# Nanobody recognition of peptidyl-prolyl cis-trans isomerase C

The target was peptidyl-prolyl cis-trans isomerase C, an enzyme that interconverts the cis and trans forms of peptide bonds preceding proline. Its binding site combined helix, strand and loop residues, setting hydrophobic side chains beside polar ones.

Target sequence: MSKAAARHILVATEAKCLDLKKQIENGTDFAELARKHSTCPSGKQGGALGTFGRGQMVPEFDQVVFSAPVGEVQMVQTQFGYHLVEVTHRAD

Starting nanobody (VHH): EVQLVESGGGLVQAGGSLRLFCAASGFTLSDYLTAWLRQAPGKRREWVALIKEDGTTYYADSVKDRFTISRDNAKNTVSLQMNSLKPEDTAIYFCARAEDVRPPLWGQGTQVTVSS

Backbone model:
Amino acid sequence: MSKAAARHILVATEAKCLDLKKQIENGTDFAELARKHSTCPSGKQGGALGTFGRGQMVPEFDQVVFSAPVGEVQMVQTQFGYHLVEVTHRAD
Amino acid sequence: EVQLVESGGGLVQAGGSLRLFCAASGFTLSDYLTAWLRQAPGKRREWVALIKEDGTTYYADSVKDRFTISRDNAKNTVSLQMNSLKPEDTAIYFCARAEDVRPPLWGQGTQVTVSS
């Protein structure tokens, strides 16, 4: 069964999400931004979600995590807002 | 049993107000991010208001300054005060407990109809 590890930041608006993405691209630490800005409980751990299998997360998130290149920050929208997502490890 | 139950929906004239309630059983609302979402005919379900564990609130631009989300920890409820209602606010309104990025716990929904 495929496994992945990822981290994410959830924010309420697309504008905020794009701003944070730009900051990460300019060298600001992902985990620091997650602690400051994420609306999800995982923000307290720098956005880390631990290891999980395919199908355990909401569909939009699952699709990205099991297809995106490891280490690339992606933007994905869910019903709760906008996420920055980085897959940190994947084993197919 | 863990569940969310919405109430307070109904028919209201444009410009009017309505208050929705979401009652939780089997868990403590203040341990979670709670959201109100709505689904208008032919549209996907989208969030309108969120309240974090620490009480911080967020609103979609379309409802900002008109809707207020609040939580009553003693009653284990979240409410949505909707003011200055418009026909485009017509939708089924859902309460949800967010599970980080896991599938959320949903309520059954309550219909809000705003007539002109």

Numbering ran sequentially along each chain, without an antibody numbering scheme. All structures and changes in binding were computed, and none was confirmed by measurement.

At the outset, the binder's CDR3 loop lay against target H8, S42, M57 and V58, while CDR1 and CDR2 met target T39. Framework, CDR1 and CDR3 side chains gathered around target F80. Each candidate was made from the current lead, initially the starting nanobody, and compared with it.

## 1. K52S and P103Y

Binder K52, in CDR2, hydrogen-bonded to the backbone of target S38 and rested on T39, while P103, in CDR3, touched target M57. The K52S/P103Y variant was predicted to be less able to bind. No reliable pose emerged. Serine's shorter reach or tyrosine's bulk could have been responsible.

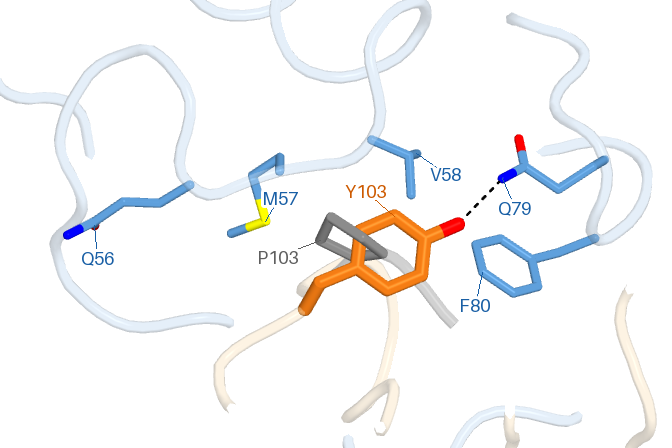
P103Y near target Q56, M57, V58, Q79 and F80, with the old side chain gray, the new one orange and target residues blue. Dashes in these pictures mark polar contacts in a single prediction; the description keeps to bonds found in a majority of the models.

## 2. Y58L

Binder Y58, in CDR2, lay against target A12 and T39. Y58L destabilized the modelled complex. The binding geometry was uncertain, but branched leucine may have been a poor replacement for a flat, hydroxyl-bearing ring.

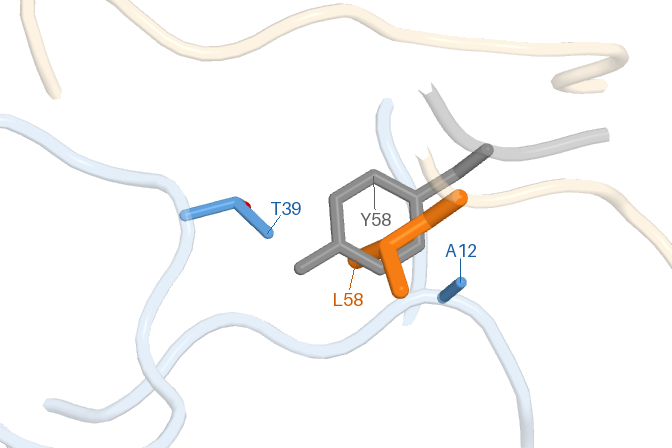
Y58L beside target A12 and T39.

## 3. P104I

Binder P104, in CDR3, contacted target F80. Relative to the current lead, P104I was predicted to reduce affinity. The candidate could not be placed confidently. Isoleucine kept the hydrophobic character, so proline's shape or backbone restraint may have mattered.

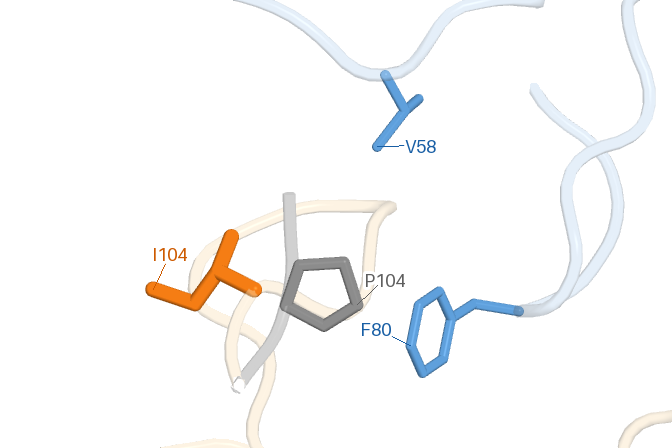
P104I overlaid on the earlier design's pose, near target V58 and F80.

## 4. P103V

P103V replaced only the binder proline resting on target M57. This candidate was computed to bind more weakly. Its pose was unresolved, though a similarly sized side chain faring worse suggested a role for the proline ring.

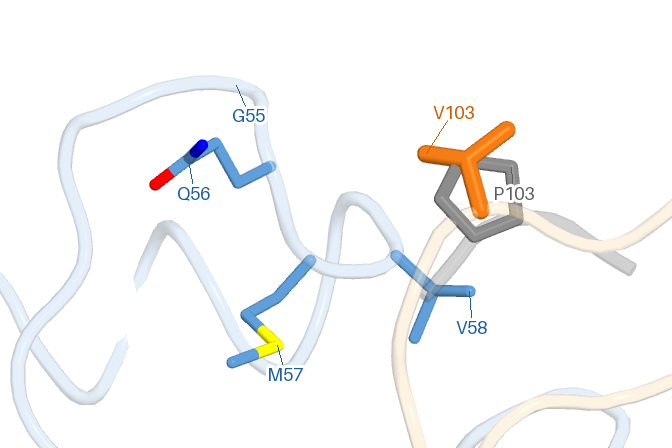
P103V near target G55, Q56, M57 and V58.

## 5. P103N

Here the same binder proline against target M57 became a polar asparagine. P103N reduced predicted binding, with no dependable pose. As with valine, a loosened CDR3 backbone was a plausible cause.

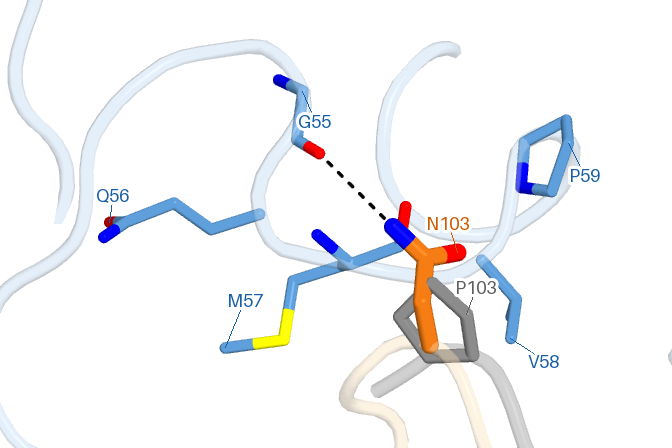
P103N alongside target residues G55 to P59.

## 6. Y58H and E99S

Binder Y58 touched target A12 and T39, whereas E99, in CDR3, had no consistent partner. Following Y58H and E99S, the nanobody was expected to bind more weakly. The geometry remained doubtful, and the smaller ring could not be judged apart from the lost charge.

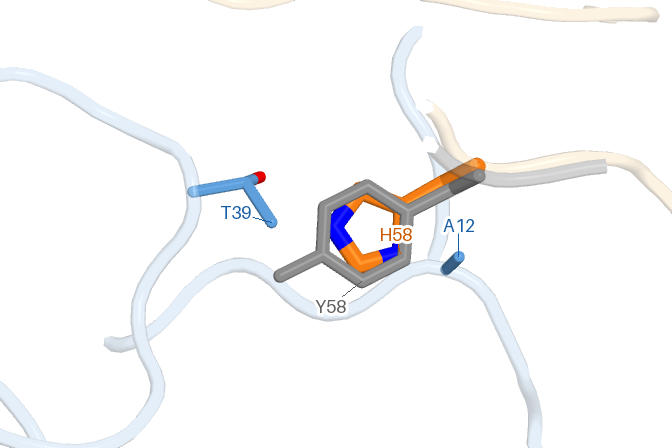
Y58H beside target A12 and T39.

## 7. L33A and Y58F

Binder L33, in CDR1, shared target T39 with Y58, which also met A12. The L33A/Y58F variant was predicted to be less able to bind, and its placement was uncertain. Both substitutions removed atoms near T39, possibly thinning the packing there.

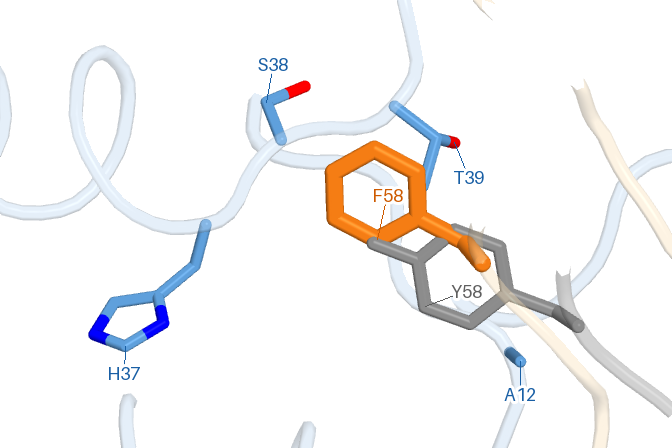
Y58F near target A12, H37, S38 and T39.

## 8. D100V

Binder D100, in CDR3, hydrogen-bonded to target H8 and to both the side chain and backbone of S42, and touched C40. D100V was computed to destabilize the complex. No trustworthy pose resulted, but a valine side chain cannot form hydrogen bonds and probably left this polar patch unsatisfied.

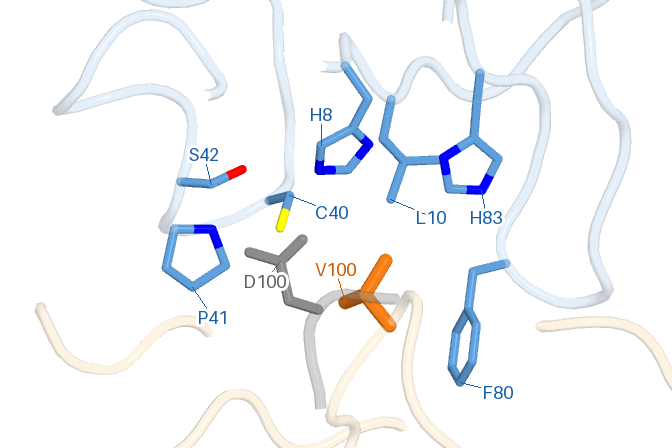
D100V among target H8, C40, S42 and their neighbours.

## 9. L33E

Binder L33 rested on target T39. Compared with the current lead, L33E was predicted to reduce affinity. Its contacts could not be established, although a carboxylate in a packing position may have been costly to desolvate.

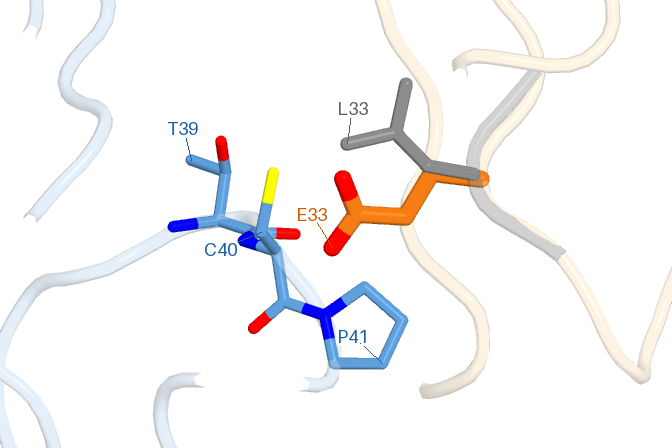
L33E overlaid on the earlier design's pose, beside target T39, C40 and P41.

## 10. L50M and E53D

In the binder's CDR2, L50 only grazed target F80, and E53 made marginal contact with target T39 and P41. With L50M and E53D, the candidate was computed to bind far more strongly and became the current lead.

M50 packed against F80, and D53 formed a salt bridge with target K44. Flexible methionine may have fitted the ring better, and shorter aspartate may have positioned its charge better, but neither was tested alone. The predicted gain came despite the loss of three framework interactions: binder R44's salt bridge to target E60, and L37's packing and W47's backbone hydrogen bond with target Q79.

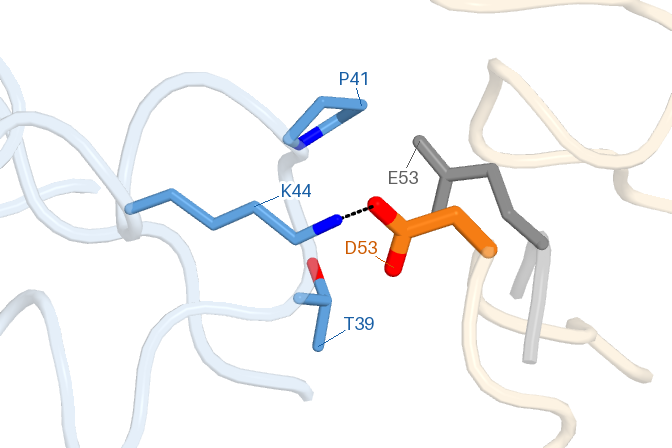
E53D near target T39, P41 and K44.

## 11. P103R

Binder P103 still lay on target M57. In this background, P103R sharply reduced predicted binding. Arginine hydrogen-bonded to the backbone of target G55 but gave up the M57 contact. An extra hydrogen bond apparently could not replace proline's fit and rigidity.

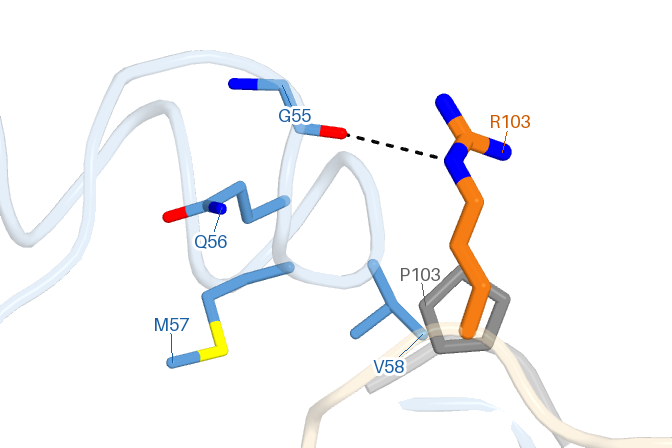
P103R near target G55, Q56, M57 and V58.

## 12. D53K

Binder D53 was paired with target K44 in a salt bridge. Following D53K, the nanobody was expected to bind much more weakly. Although the pose was unreliable, the likely reason was that two positive charges now faced each other.

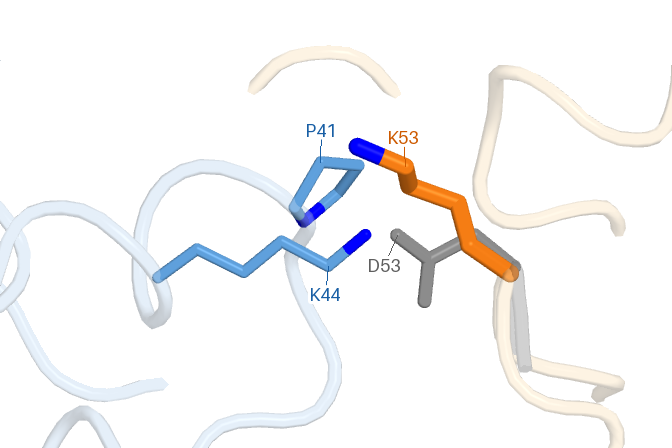
D53K overlaid on the earlier design's pose, near target P41 and K44.

## 13. L33F and K52R

Binder L33 and K52 both contacted target T39, and K52 also hydrogen-bonded to the S38 backbone. The L33F/K52R variant was predicted to be far less able to bind. It yielded no convincing pose. Either larger side chain might have crowded this target loop.

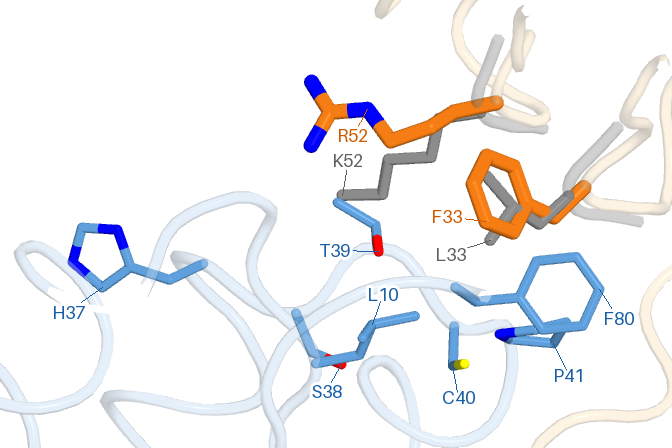
L33F and K52R near target L10, F80 and residues H37 to P41.

## 14. Y58F and P103V

Binder Y58 lay on target A12 and T39, and P103 on target M57. Together, Y58F and P103V greatly destabilized the modelled complex.

F58 kept only T39, V103 exchanged M57 packing for a backbone hydrogen bond with target Q56, and binder L33 lost T39. Contacts gained from binder L37 and W47 to target Q79, and from D100 to target H8, did not compensate. P103V had already fared worse alone, but the missing tyrosine hydroxyl could also have contributed.

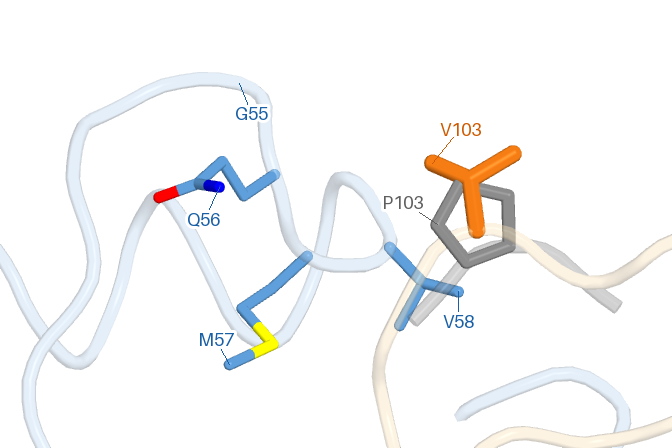
P103V near target G55, Q56, M57 and V58.

## 15. R102S

Binder R102, in CDR3, lay against target M57. Relative to the current lead, R102S was predicted to reduce affinity. Serine merely brushed target Q56 and V58, although binder L37 gained contact with target Q79, and D100 with H8 and C40. Arginine's long side chain probably covered M57 in a way serine could not.

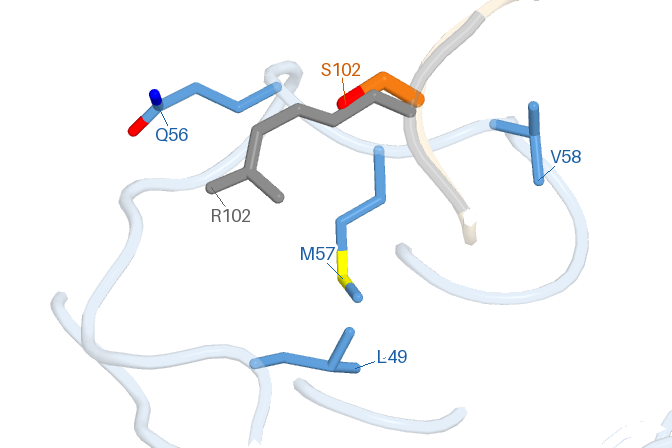
R102S near target L49, Q56, M57 and V58.

## 16. A98V

Binder A98, in CDR3, touched target F80. The A98V candidate was computed to bind far more strongly and became the current lead.

Valine retained the F80 contact, and its two additional methyl groups probably filled space beside the ring. Binder D100 gained a hydrogen bond and packing with target H8, and L37 regained Q79. Meanwhile, binder M50 lost its packing with F80, and V101 with H8.

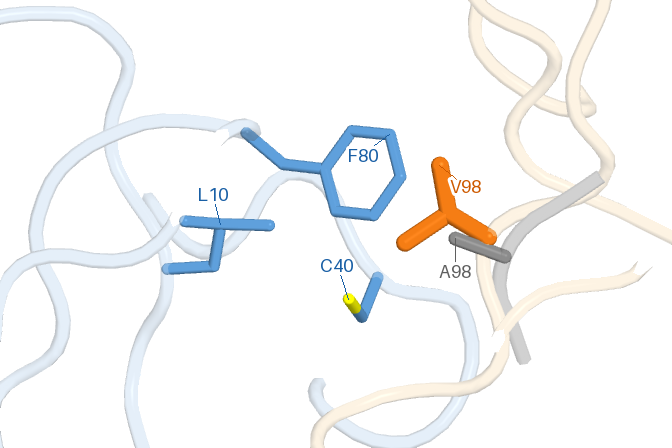
A98V near target L10, C40 and F80.

## 17. R102M and P103L

Binder R102 now hydrogen-bonded to the backbone of target L49 and, like P103, contacted M57. In this binder, R102M with P103L greatly reduced predicted binding.

M102 packed against target Q56 and M57 but lacked the hydrogen bond, L103 shifted to V58, and binder V101 lost target H83. Hydrophobic contact seemed insufficient to replace arginine's polar tip and proline's restraint, though their shares could not be separated.

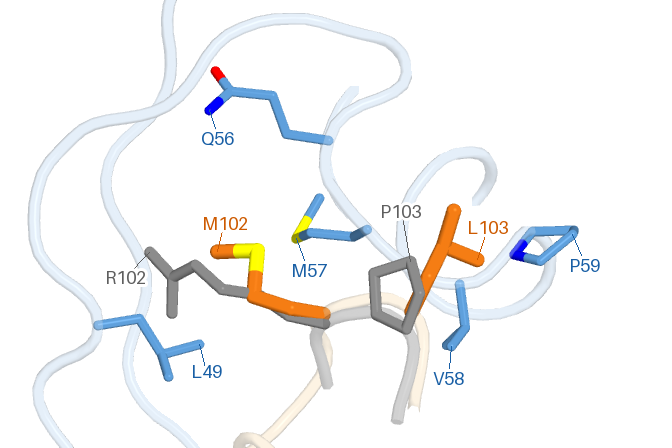
R102M and P103L near target L49 and residues Q56 to P59.

## 18. V101A

Binder V101, in CDR3, touched target L49, M57, F61 and H83 and made a backbone-to-backbone hydrogen bond with V58. Following V101A, the nanobody was expected to bind more strongly, and this candidate became the current lead.

Alanine kept only the V58 bond and F61 packing. Binder P103 gained target V58, while L37 lost Q79 and D100 lost C40. The contacts did not readily explain the improvement, although a smaller side chain may have let the loop settle with less strain.

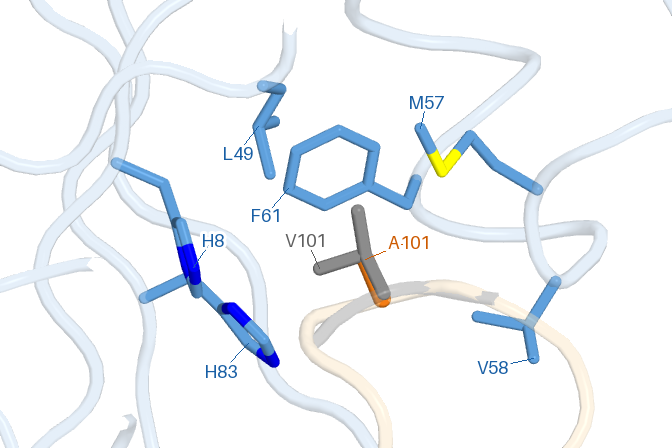
V101A among target H8, L49, M57, V58, F61 and H83.

## 19. A35Y

Binder A35, in CDR1, lay against target F80. The A35Y variant was predicted to be far less able to bind.

Tyrosine touched F80 and hydrogen-bonded to its backbone, and binder M50 gained target T39. However, binder A96 lost F80, R102 lost its bond to target L49, and P103 lost V58. The large ring probably displaced CDR3.

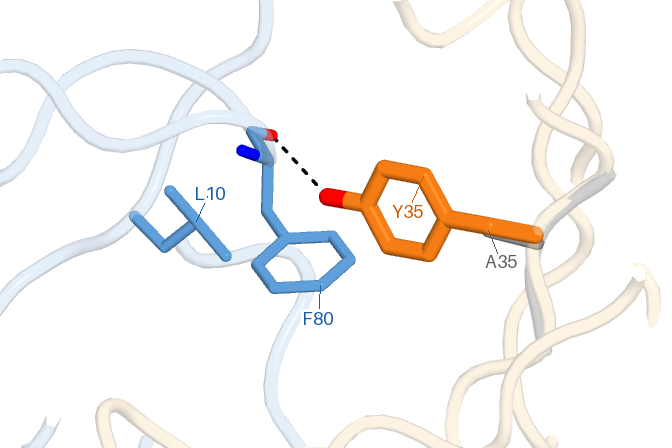
A35Y near target L10 and F80.

## The final design

The best design overall was candidate 18, carrying L50M, E53D, A98V and V101A. It had a confidently modelled interface and was predicted to bind far better than the starting nanobody.

Final sequence: EVQLVESGGGLVQAGGSLRLFCAASGFTLSDYLTAWLRQAPGKRREWVAMIKDDGTTYYADSVKDRFTISRDNAKNTVSLQMNSLKPEDTAIYFCARVEDARPPLWGQGTQVTVSS

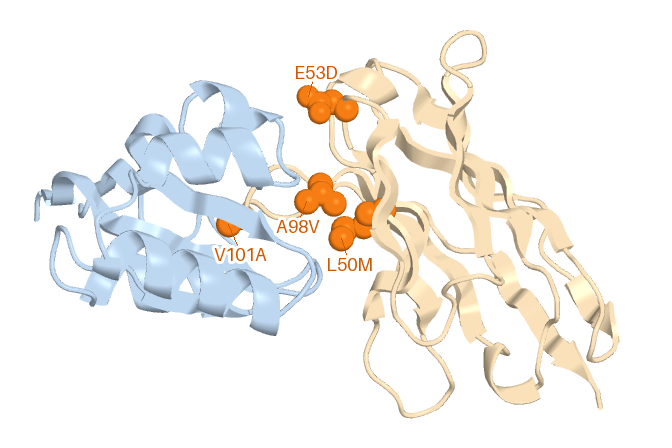
The final complex, with the target pale blue, the binder pale orange and side chains differing from the start as orange spheres.

## What the predictions favored

Target F80 was the hydrophobic centre, enclosed by binder A35, L37, W47, A96, V98, P104 and W106. The predictions favored modest added bulk at binder position 98, but not a large ring at 35 or isoleucine in place of P104.

On the polar side, they favored binder D100 against target H8 and S42, and an acidic residue at 53 facing target K44. Aspartate at 53 arrived together with M50, so its own benefit remained uncertain. Around target T39, no tested replacement improved on binder L33, K52 and Y58, though K52 was never changed alone.

Along target M57 and V58, the preferred binder residues were a small alanine at 101, a long, hydrogen-bonding arginine at 102 and proline at 103. The predictions argued against replacing that proline, removing the carboxylate at 100, making 33 acidic or putting a positive charge at 53. Extra hydrogen bonds did not help when they came at the expense of existing fit.